# A nanobody against a YceI family protein

The target is a YceI family protein from the Bacteroidota/Chlorobiota group.

Target sequence: MDKFFLLMLFMVPAIFAPAQDLHITRTGKIVFHAGTSLEDIDAANNEVASVINVKTGEIAFTVLIKSFHFKRALMEEHFNENYMESSKYPKSVFKGFITDIGNVNFSGDGSYKVTAEGDLTIHNITKRITVPAVITVTGGKIAATAGFKVKIADYNIKIPGVVADKISKEADIKIDCRYEQR

Starting nanobody sequence: QVQLVESGGGLVQTGGSLRLSCAASGRTSSILAMGWFRQAPGKEREFVSSIGSSFGGTFYANSVKGRFTISRDNAKNTVYLQMNSLKAEDTAVYYCAAITRSRPYYRNPSSYDYWGQGTQVTVSS

Numbering is sequential along each chain and follows no antibody scheme. The site includes target strands bearing Val51, Glu58, Phe97, Glu117 and Arg128, the loop residues Lys55, Thr56 and Thr99, and a helical stretch at Ile101 to Asn103. The nanobody's CDR2 loop lies against the strands, CDR3 reaches the loops and helix, and CDR1 touches target Lys55 and Thr56.

All structures here are computer models, and all effects on binding are predicted from them, not measured. Each variant mutates the working design, the best nanobody so far.

## 1. Phe59Leu

Phe59, in CDR2, rests against target Phe97, Thr99 and Glu117. Replacing it with leucine is favored by the calculation, and the variant becomes the working design.

Leucine keeps the same partners, so a smaller, nonaromatic side chain may simply fit this patch better. Elsewhere, binder Phe55 gains packing with target Leu22 and Lys95, while binder Pro104 loses a backbone hydrogen bond to target Gly102.

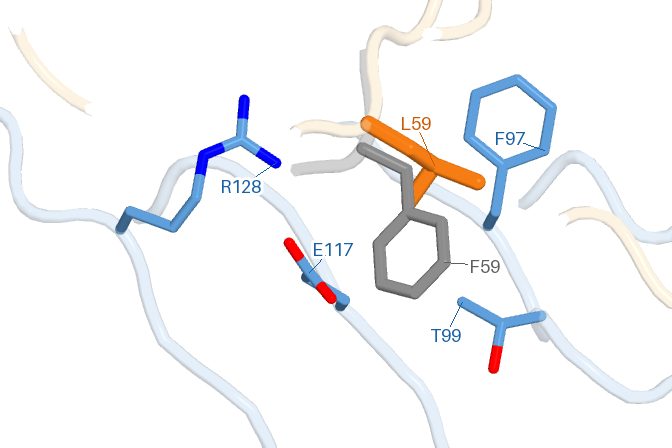
Phe59Leu, with the old side chain in gray, the new one in orange, and target Phe97, Thr99, Glu117 and Arg128 in blue. Only one of the repeated predictions is pictured each time, with dashes for its possible hydrogen bonds; only those that persist from model to model count as bonds in the text.

## 2. Leu32Phe, Gly57Arg and Leu59His

Binder Leu32 lies against target Lys55 and Thr56, binder Gly57 grazes target Glu58 and Phe97, and binder Leu59 covers the patch just described. The variant is a far poorer predicted binder and is set aside.

It has no reliable bound pose. Crowding or added polarity could be responsible, but the mutations cannot be judged separately.

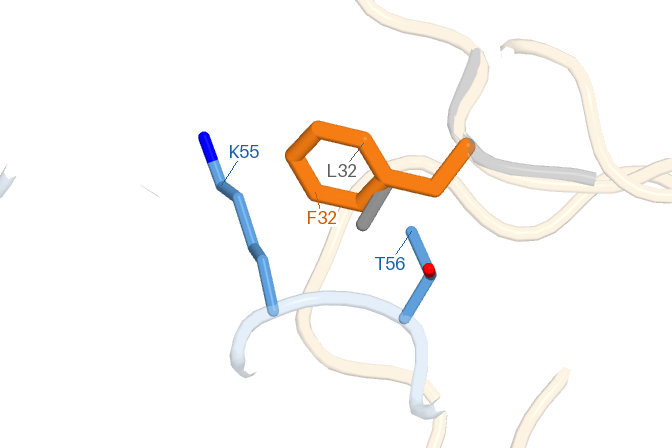
Leu32Phe beside target Lys55 and Thr56, overlaid on the earlier design's pose.

## 3. Phe55Leu, Arg103Gly and Pro104Ile

Binder Phe55 contacts target Leu22, Val51, Glu58, Ile59 and Lys95. In CDR3, Arg103 lies against target Ile101 and Phe106 and hydrogen-bonds to the target backbone, while binder Pro104 touches target Thr56. The calculation favors the combination, and all three mutations are carried forward.

Leu55 retains packing with target Val51, Glu58 and Ile59, along with its backbone hydrogen bonds. Gly103 gives up nearly all contact, but Ile104 forms backbone hydrogen bonds with target Ile101 and Gly102. CDR3 may sit better against the helix, although no single mutation can be credited.

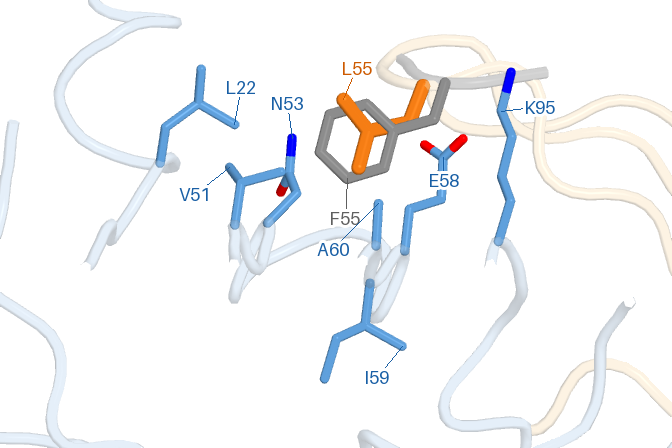
Phe55Leu among target Leu22, Val51, Glu58, Ile59 and Lys95.

## 4. Leu55Met

Binder Leu55 sits against target Val51, Glu58 and Ile59. With methionine there, predicted binding is essentially unchanged, and the working design keeps leucine.

Methionine preserves these contacts and also reaches target Ile52, while binder Tyr60 loses contact with target Arg128. The position appears to accept either aliphatic side chain.

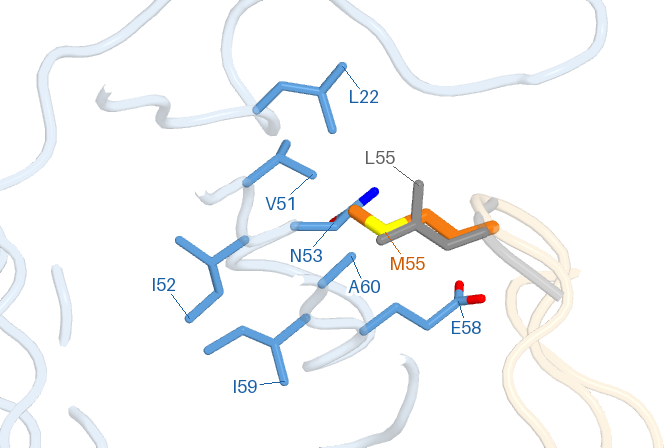
Leu55Met among target Val51, Ile52, Glu58 and Ile59.

## 5. Leu32Val

In the working design, Leu32 of CDR1 touches target Thr56. Shortening it to valine is strongly disfavored by the calculation, so leucine stays.

Valine touches both Lys55 and Thr56 of the target, and the contacts do not explain so large a penalty.

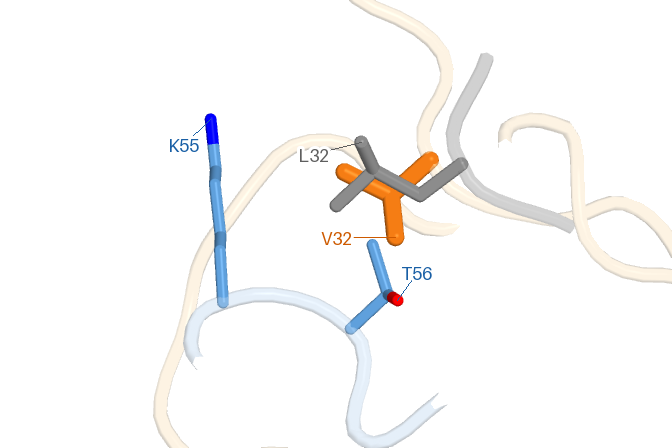
Leu32Val beside target Lys55 and Thr56.

## 6. Ile51Leu, Gly57Ser and Ile104Val

Binder Ile51 only brushes target Phe97. The other two residues make backbone hydrogen bonds, Gly57 to target Glu58 and Ile104 to target Ile101 and Gly102. The result is a better predicted binder, which becomes the working design.

Ser57 keeps the backbone bond and adds hydrogen bonds to target Glu58 and the backbone of target Gly96, while nestling against both and against Phe97. Binder Ser53 also gains a backbone bond to target Glu58. Leu51 and Val104 repeat their predecessors' contacts. A small hydroxyl group suits such a close, polar spot and is a plausible source of the gain, but it is not tested alone.

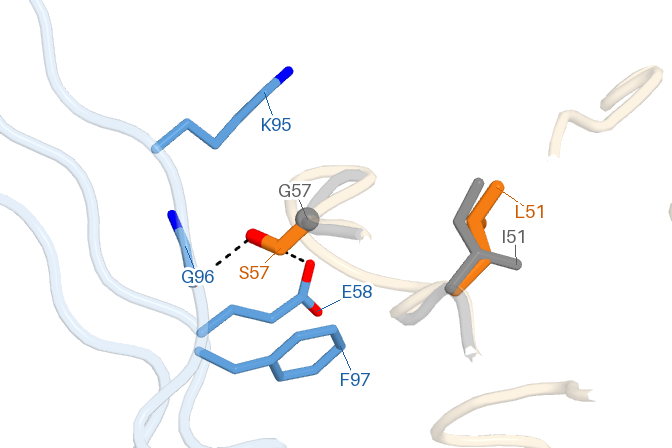
Gly57Ser and Ile51Leu with target Glu58, Lys95, Gly96 and Phe97.

## 7. Gly103Phe

Binder Gly103 makes only glancing contact with target Lys55, Ile101 and Gly102. Phenylalanine here gives a poorer predicted binder, and glycine is retained.

The new residue merely grazes target Gly102, while binder Tyr60 and Ser102 lose their respective contacts with target Arg128 and Lys55. The ring probably costs the loop some of glycine's backbone freedom without finding a surface to cover.

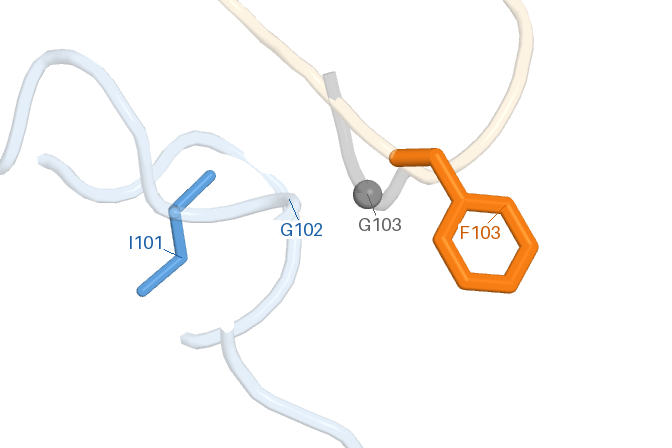
Gly103Phe near target Ile101 and Gly102.

## 8. Leu55Phe, Leu59Phe and Gly103Asn

Binder Leu55 and Leu59 cover the patches around target Val51 and Phe97, respectively, while binder Gly103 hardly meets the target. Restoring both phenylalanines and adding asparagine is strongly disfavored by the calculation, and the working design stands.

Phe55 reaches target Leu22 again, but Phe59 keeps only target Phe97, and the asparagine scarcely touches target Gly102. Binder Tyr60 and Ser102 lose the same contacts as in variant 7. A poorer fit at position 59 and a stiffer CDR3 may both contribute.

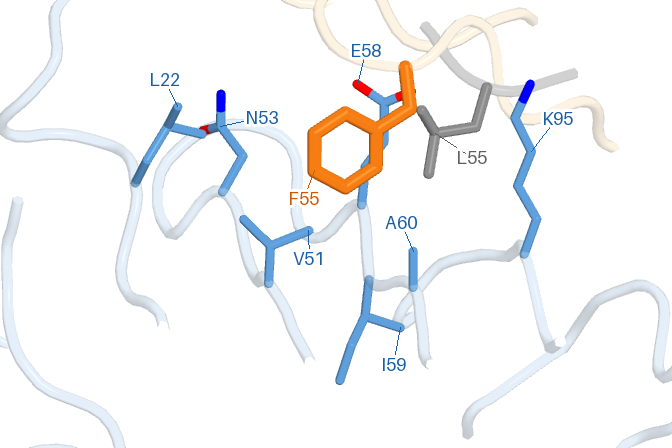
Leu55Phe among target Leu22, Val51, Glu58, Ile59 and Lys95.

## 9. Ser50Tyr, Leu51Glu and Tyr105Trp

Binder Ser50 and Leu51 lie at the fringe of target Phe97. Binder Tyr105 rests on target Asp100, Gly102 and Asn103, hydrogen-bonding to the latter two. This variant is a much poorer predicted binder and is dropped.

Its placement on the target is uncertain. Tryptophan lacks tyrosine's hydroxyl, and new bulk and charge at the base of CDR2 could also disturb the nanobody itself.

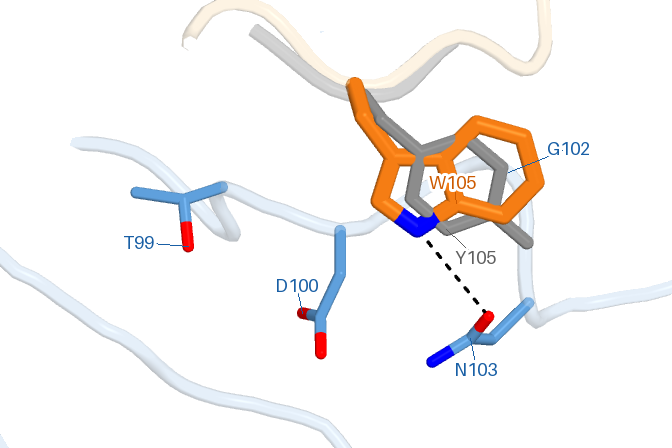
Tyr105Trp with target Thr99, Asp100, Gly102 and Asn103.

## 10. Leu59Phe

Binder Leu59, which touches target Phe97, Thr99 and Glu117, reverts to phenylalanine on its own. The calculation disfavors the reversion, and leucine remains.

The ring meets the same partners, although binder Tyr105 loses packing against target Asn103. Together with variant 1, this shows a predicted preference for leucine in two backgrounds, probably a matter of shape.

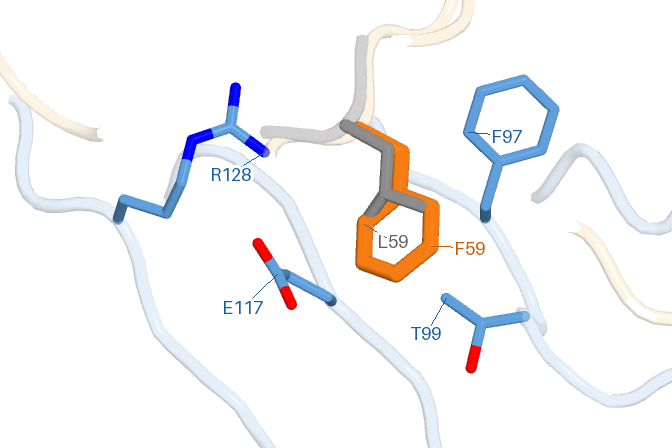
Leu59Phe with target Phe97, Thr99, Glu117 and Arg128.

## 11. Gly56Tyr, Ser57His and Tyr105Thr

Binder Gly56 and Ser57 both hydrogen-bond to target Glu58, and binder Tyr105 engages the target helix. Changing all three yields a far poorer predicted binder, which is not kept.

No dependable pose emerges. Two rings may be too bulky where CDR2 approaches the strands, and threonine is probably too short to reproduce tyrosine's bonds.

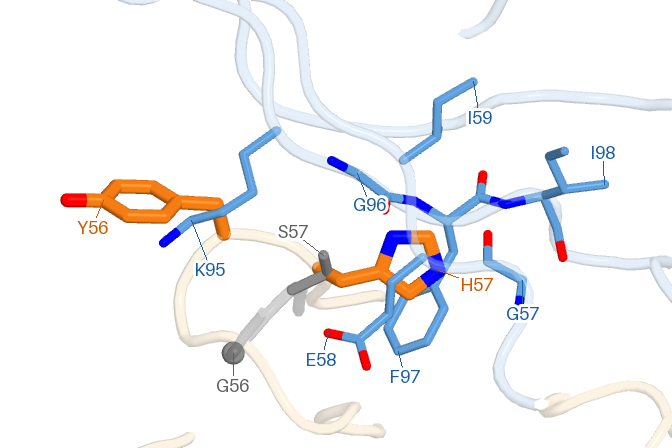
Ser57His and Gly56Tyr near target Glu58, Lys95, Gly96 and Phe97, overlaid on the earlier design's pose.

## 12. Gly56Ser

Binder Gly56 bonds through its backbone to target Glu58. Serine at this position is strongly disfavored by the calculation, so glycine stays.

This small addition is enough to leave the complex without a trustworthy pose. The likely reason is that the position has no room for a side chain, or needs a backbone conformation that only glycine adopts easily. Either could also account for variant 11.

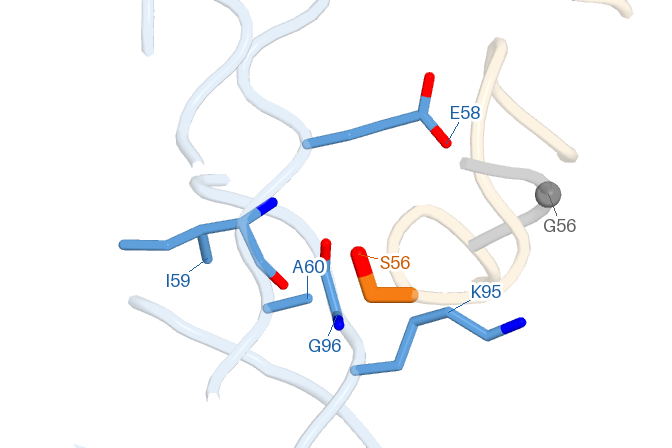
Gly56Ser near target Glu58, Ile59, Ala60, Lys95 and Gly96, overlaid on the earlier design's pose.

## 13. Leu51Val, Gly52Lys and Ser57Asn

Binder Leu51 and Gly52 skim target Phe97, and the glycine also grazes target Glu58. Binder Ser57 bonds to target Glu58 and Gly96. The variant proves a much poorer predicted binder and is discarded.

It cannot be placed with confidence. Although lysine could in principle pair with target Glu58, both it and asparagine may crowd this close approach.

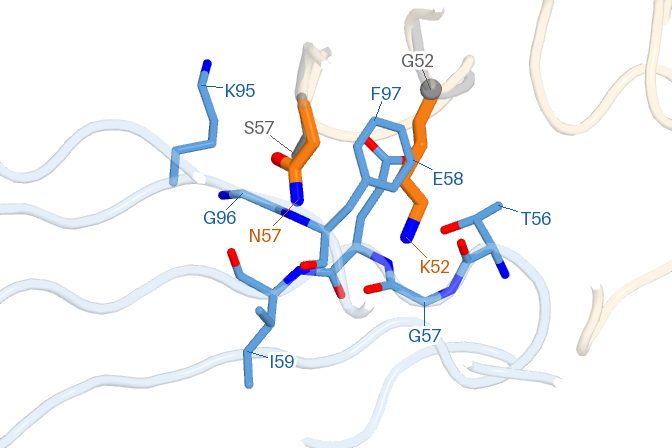
Ser57Asn and Gly52Lys near target Glu58, Gly96 and Phe97, overlaid on the earlier design's pose.

## 14. Gly103Ala, Val104Thr and Tyr106Phe

In CDR3, Gly103 makes little contact and Val104 bonds to the backbone of the target helix. Tyr106 lies against target Thr56, Phe97 and Thr99, hydrogen-bonding to the backbone of both threonines. The calculation strongly disfavors these mutations, and none is kept.

Phe106 holds on to target Phe97 and Thr99 but loses Thr56, which binder Ala103 and Ser54 now touch. Thr104 keeps its backbone bonds. Other losses include a salt bridge from binder Lys65 to target Glu117. The missing tyrosine hydroxyl is a plausible cause, though its effect is not isolated.

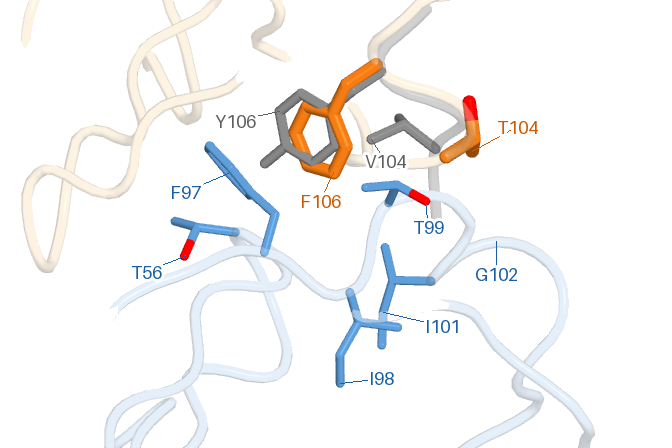
Tyr106Phe and Val104Thr with target Thr56, Phe97, Thr99, Ile101 and Gly102.

## 15. Leu51Ile, Ser102Gly and Tyr106Arg

Binder Leu51 brushes target Phe97, binder Ser102 touches target Lys55, and binder Tyr106 spans target Thr56, Phe97 and Thr99. A poorer predicted binder results, leaving the working design unchanged.

Ile51 and the new glycine make no consistent contact, and Arg106 keeps only target Phe97. Binder Ser57 and Thr58 also lose hydrogen bonds to target Gly96 and Arg128, respectively. As in variant 14, the losses suggest that tyrosine's ring and hydroxyl together help bridge the two target loops.

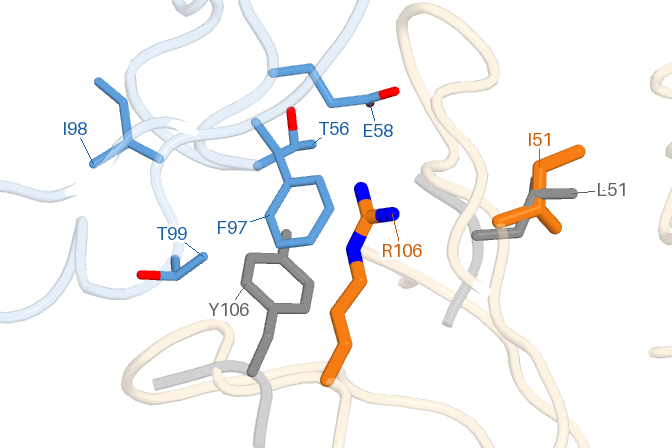
Tyr106Arg and Leu51Ile with target Thr56, Glu58, Phe97 and Thr99.

## 16. Leu55Ser, Leu59Glu and Tyr105Phe

The two binder leucines cover the patches around target Val51 and Phe97, while binder Tyr105 bonds to target Gly102 and Asn103. This combination is heavily disfavored by the calculation and is set aside.

There is no reliable pose to inspect. Lost hydrophobic packing, a negative charge near target Glu117 and removal of the tyrosine hydroxyl could each contribute.

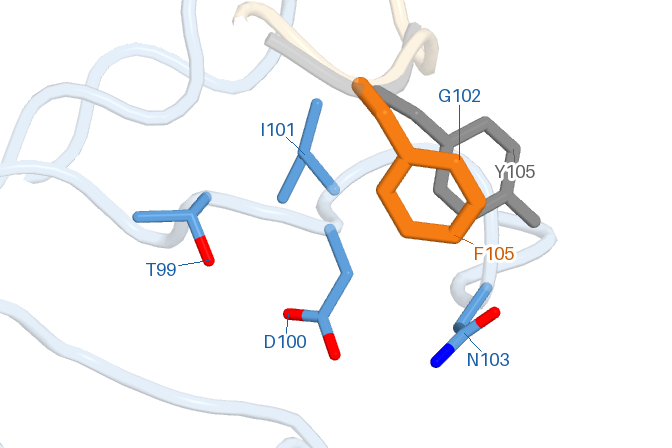
Tyr105Phe near target Asp100, Gly102 and Asn103, overlaid on the earlier design's pose.

## 17. Gly52Arg, Ser54Pro and Arg107His

Binder Gly52 lightly touches target Glu58 and Phe97, binder Ser54 hydrogen-bonds to target Asn53 and Glu58, and binder Arg107 forms a salt bridge with target Glu117. The variant is a far poorer predicted binder and is not adopted.

Its bound arrangement is unresolved. Arginine may crowd CDR2, proline removes both a hydroxyl and a backbone donor, and the mostly neutral histidine is unlikely to sustain the salt bridge.

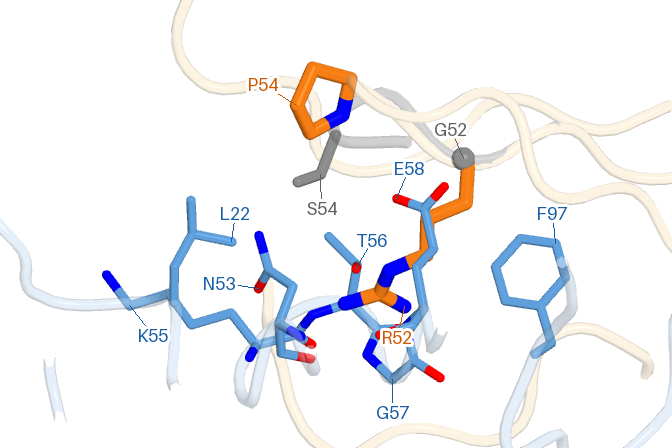
Gly52Arg and Ser54Pro near target Asn53, Glu58 and Phe97, overlaid on the earlier design's pose.

## The resulting design

The best design is variant 6, a far better predicted binder than the starting nanobody, with a confidently modelled interface. It carries Ile51Leu, Phe55Leu, Gly57Ser, Phe59Leu, Arg103Gly and Pro104Val.

Final sequence: QVQLVESGGGLVQTGGSLRLSCAASGRTSSILAMGWFRQAPGKEREFVSSLGSSLGSTLYANSVKGRFTISRDNAKNTVYLQMNSLKAEDTAVYYCAAITRSGVYYRNPSSYDYWGQGTQVTVSS

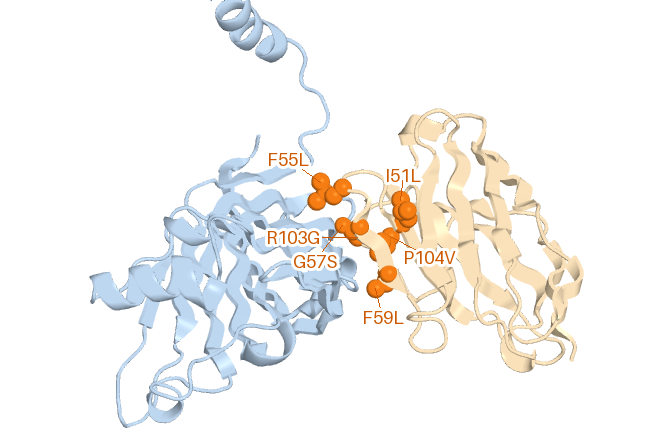
The final complex, with the target in pale blue, the binder in pale orange and the side chains that differ from the start as orange spheres.

## What the target wants from a binder

The predictions favor a compact CDR2 whose backbone, from binder Ser53 to Ser57, hydrogen-bonds to target Glu58. Glycine is strongly preferred to serine at binder position 56, and serine at 57 adds polar contacts with little bulk. On either side, aliphatic residues suit the strands: leucine or methionine at 55, and leucine over phenylalanine at 59. In CDR1, leucine is much preferred to valine at 32.

In CDR3, the favored design has glycine at 103, backbone bonds from 104 to the target helix, and tyrosines at 105 and 106 that both pack and hydrogen-bond. Binder Arg107 and Lys65 pair with target Glu117.

The calculations argue against a side chain at binder position 56 and a phenylalanine at 103. They also discourage larger residues at 52 and 57, polar ones at 55 and 59, and replacement of either tyrosine or Arg107, although these warnings rest on combined mutations and are less certain.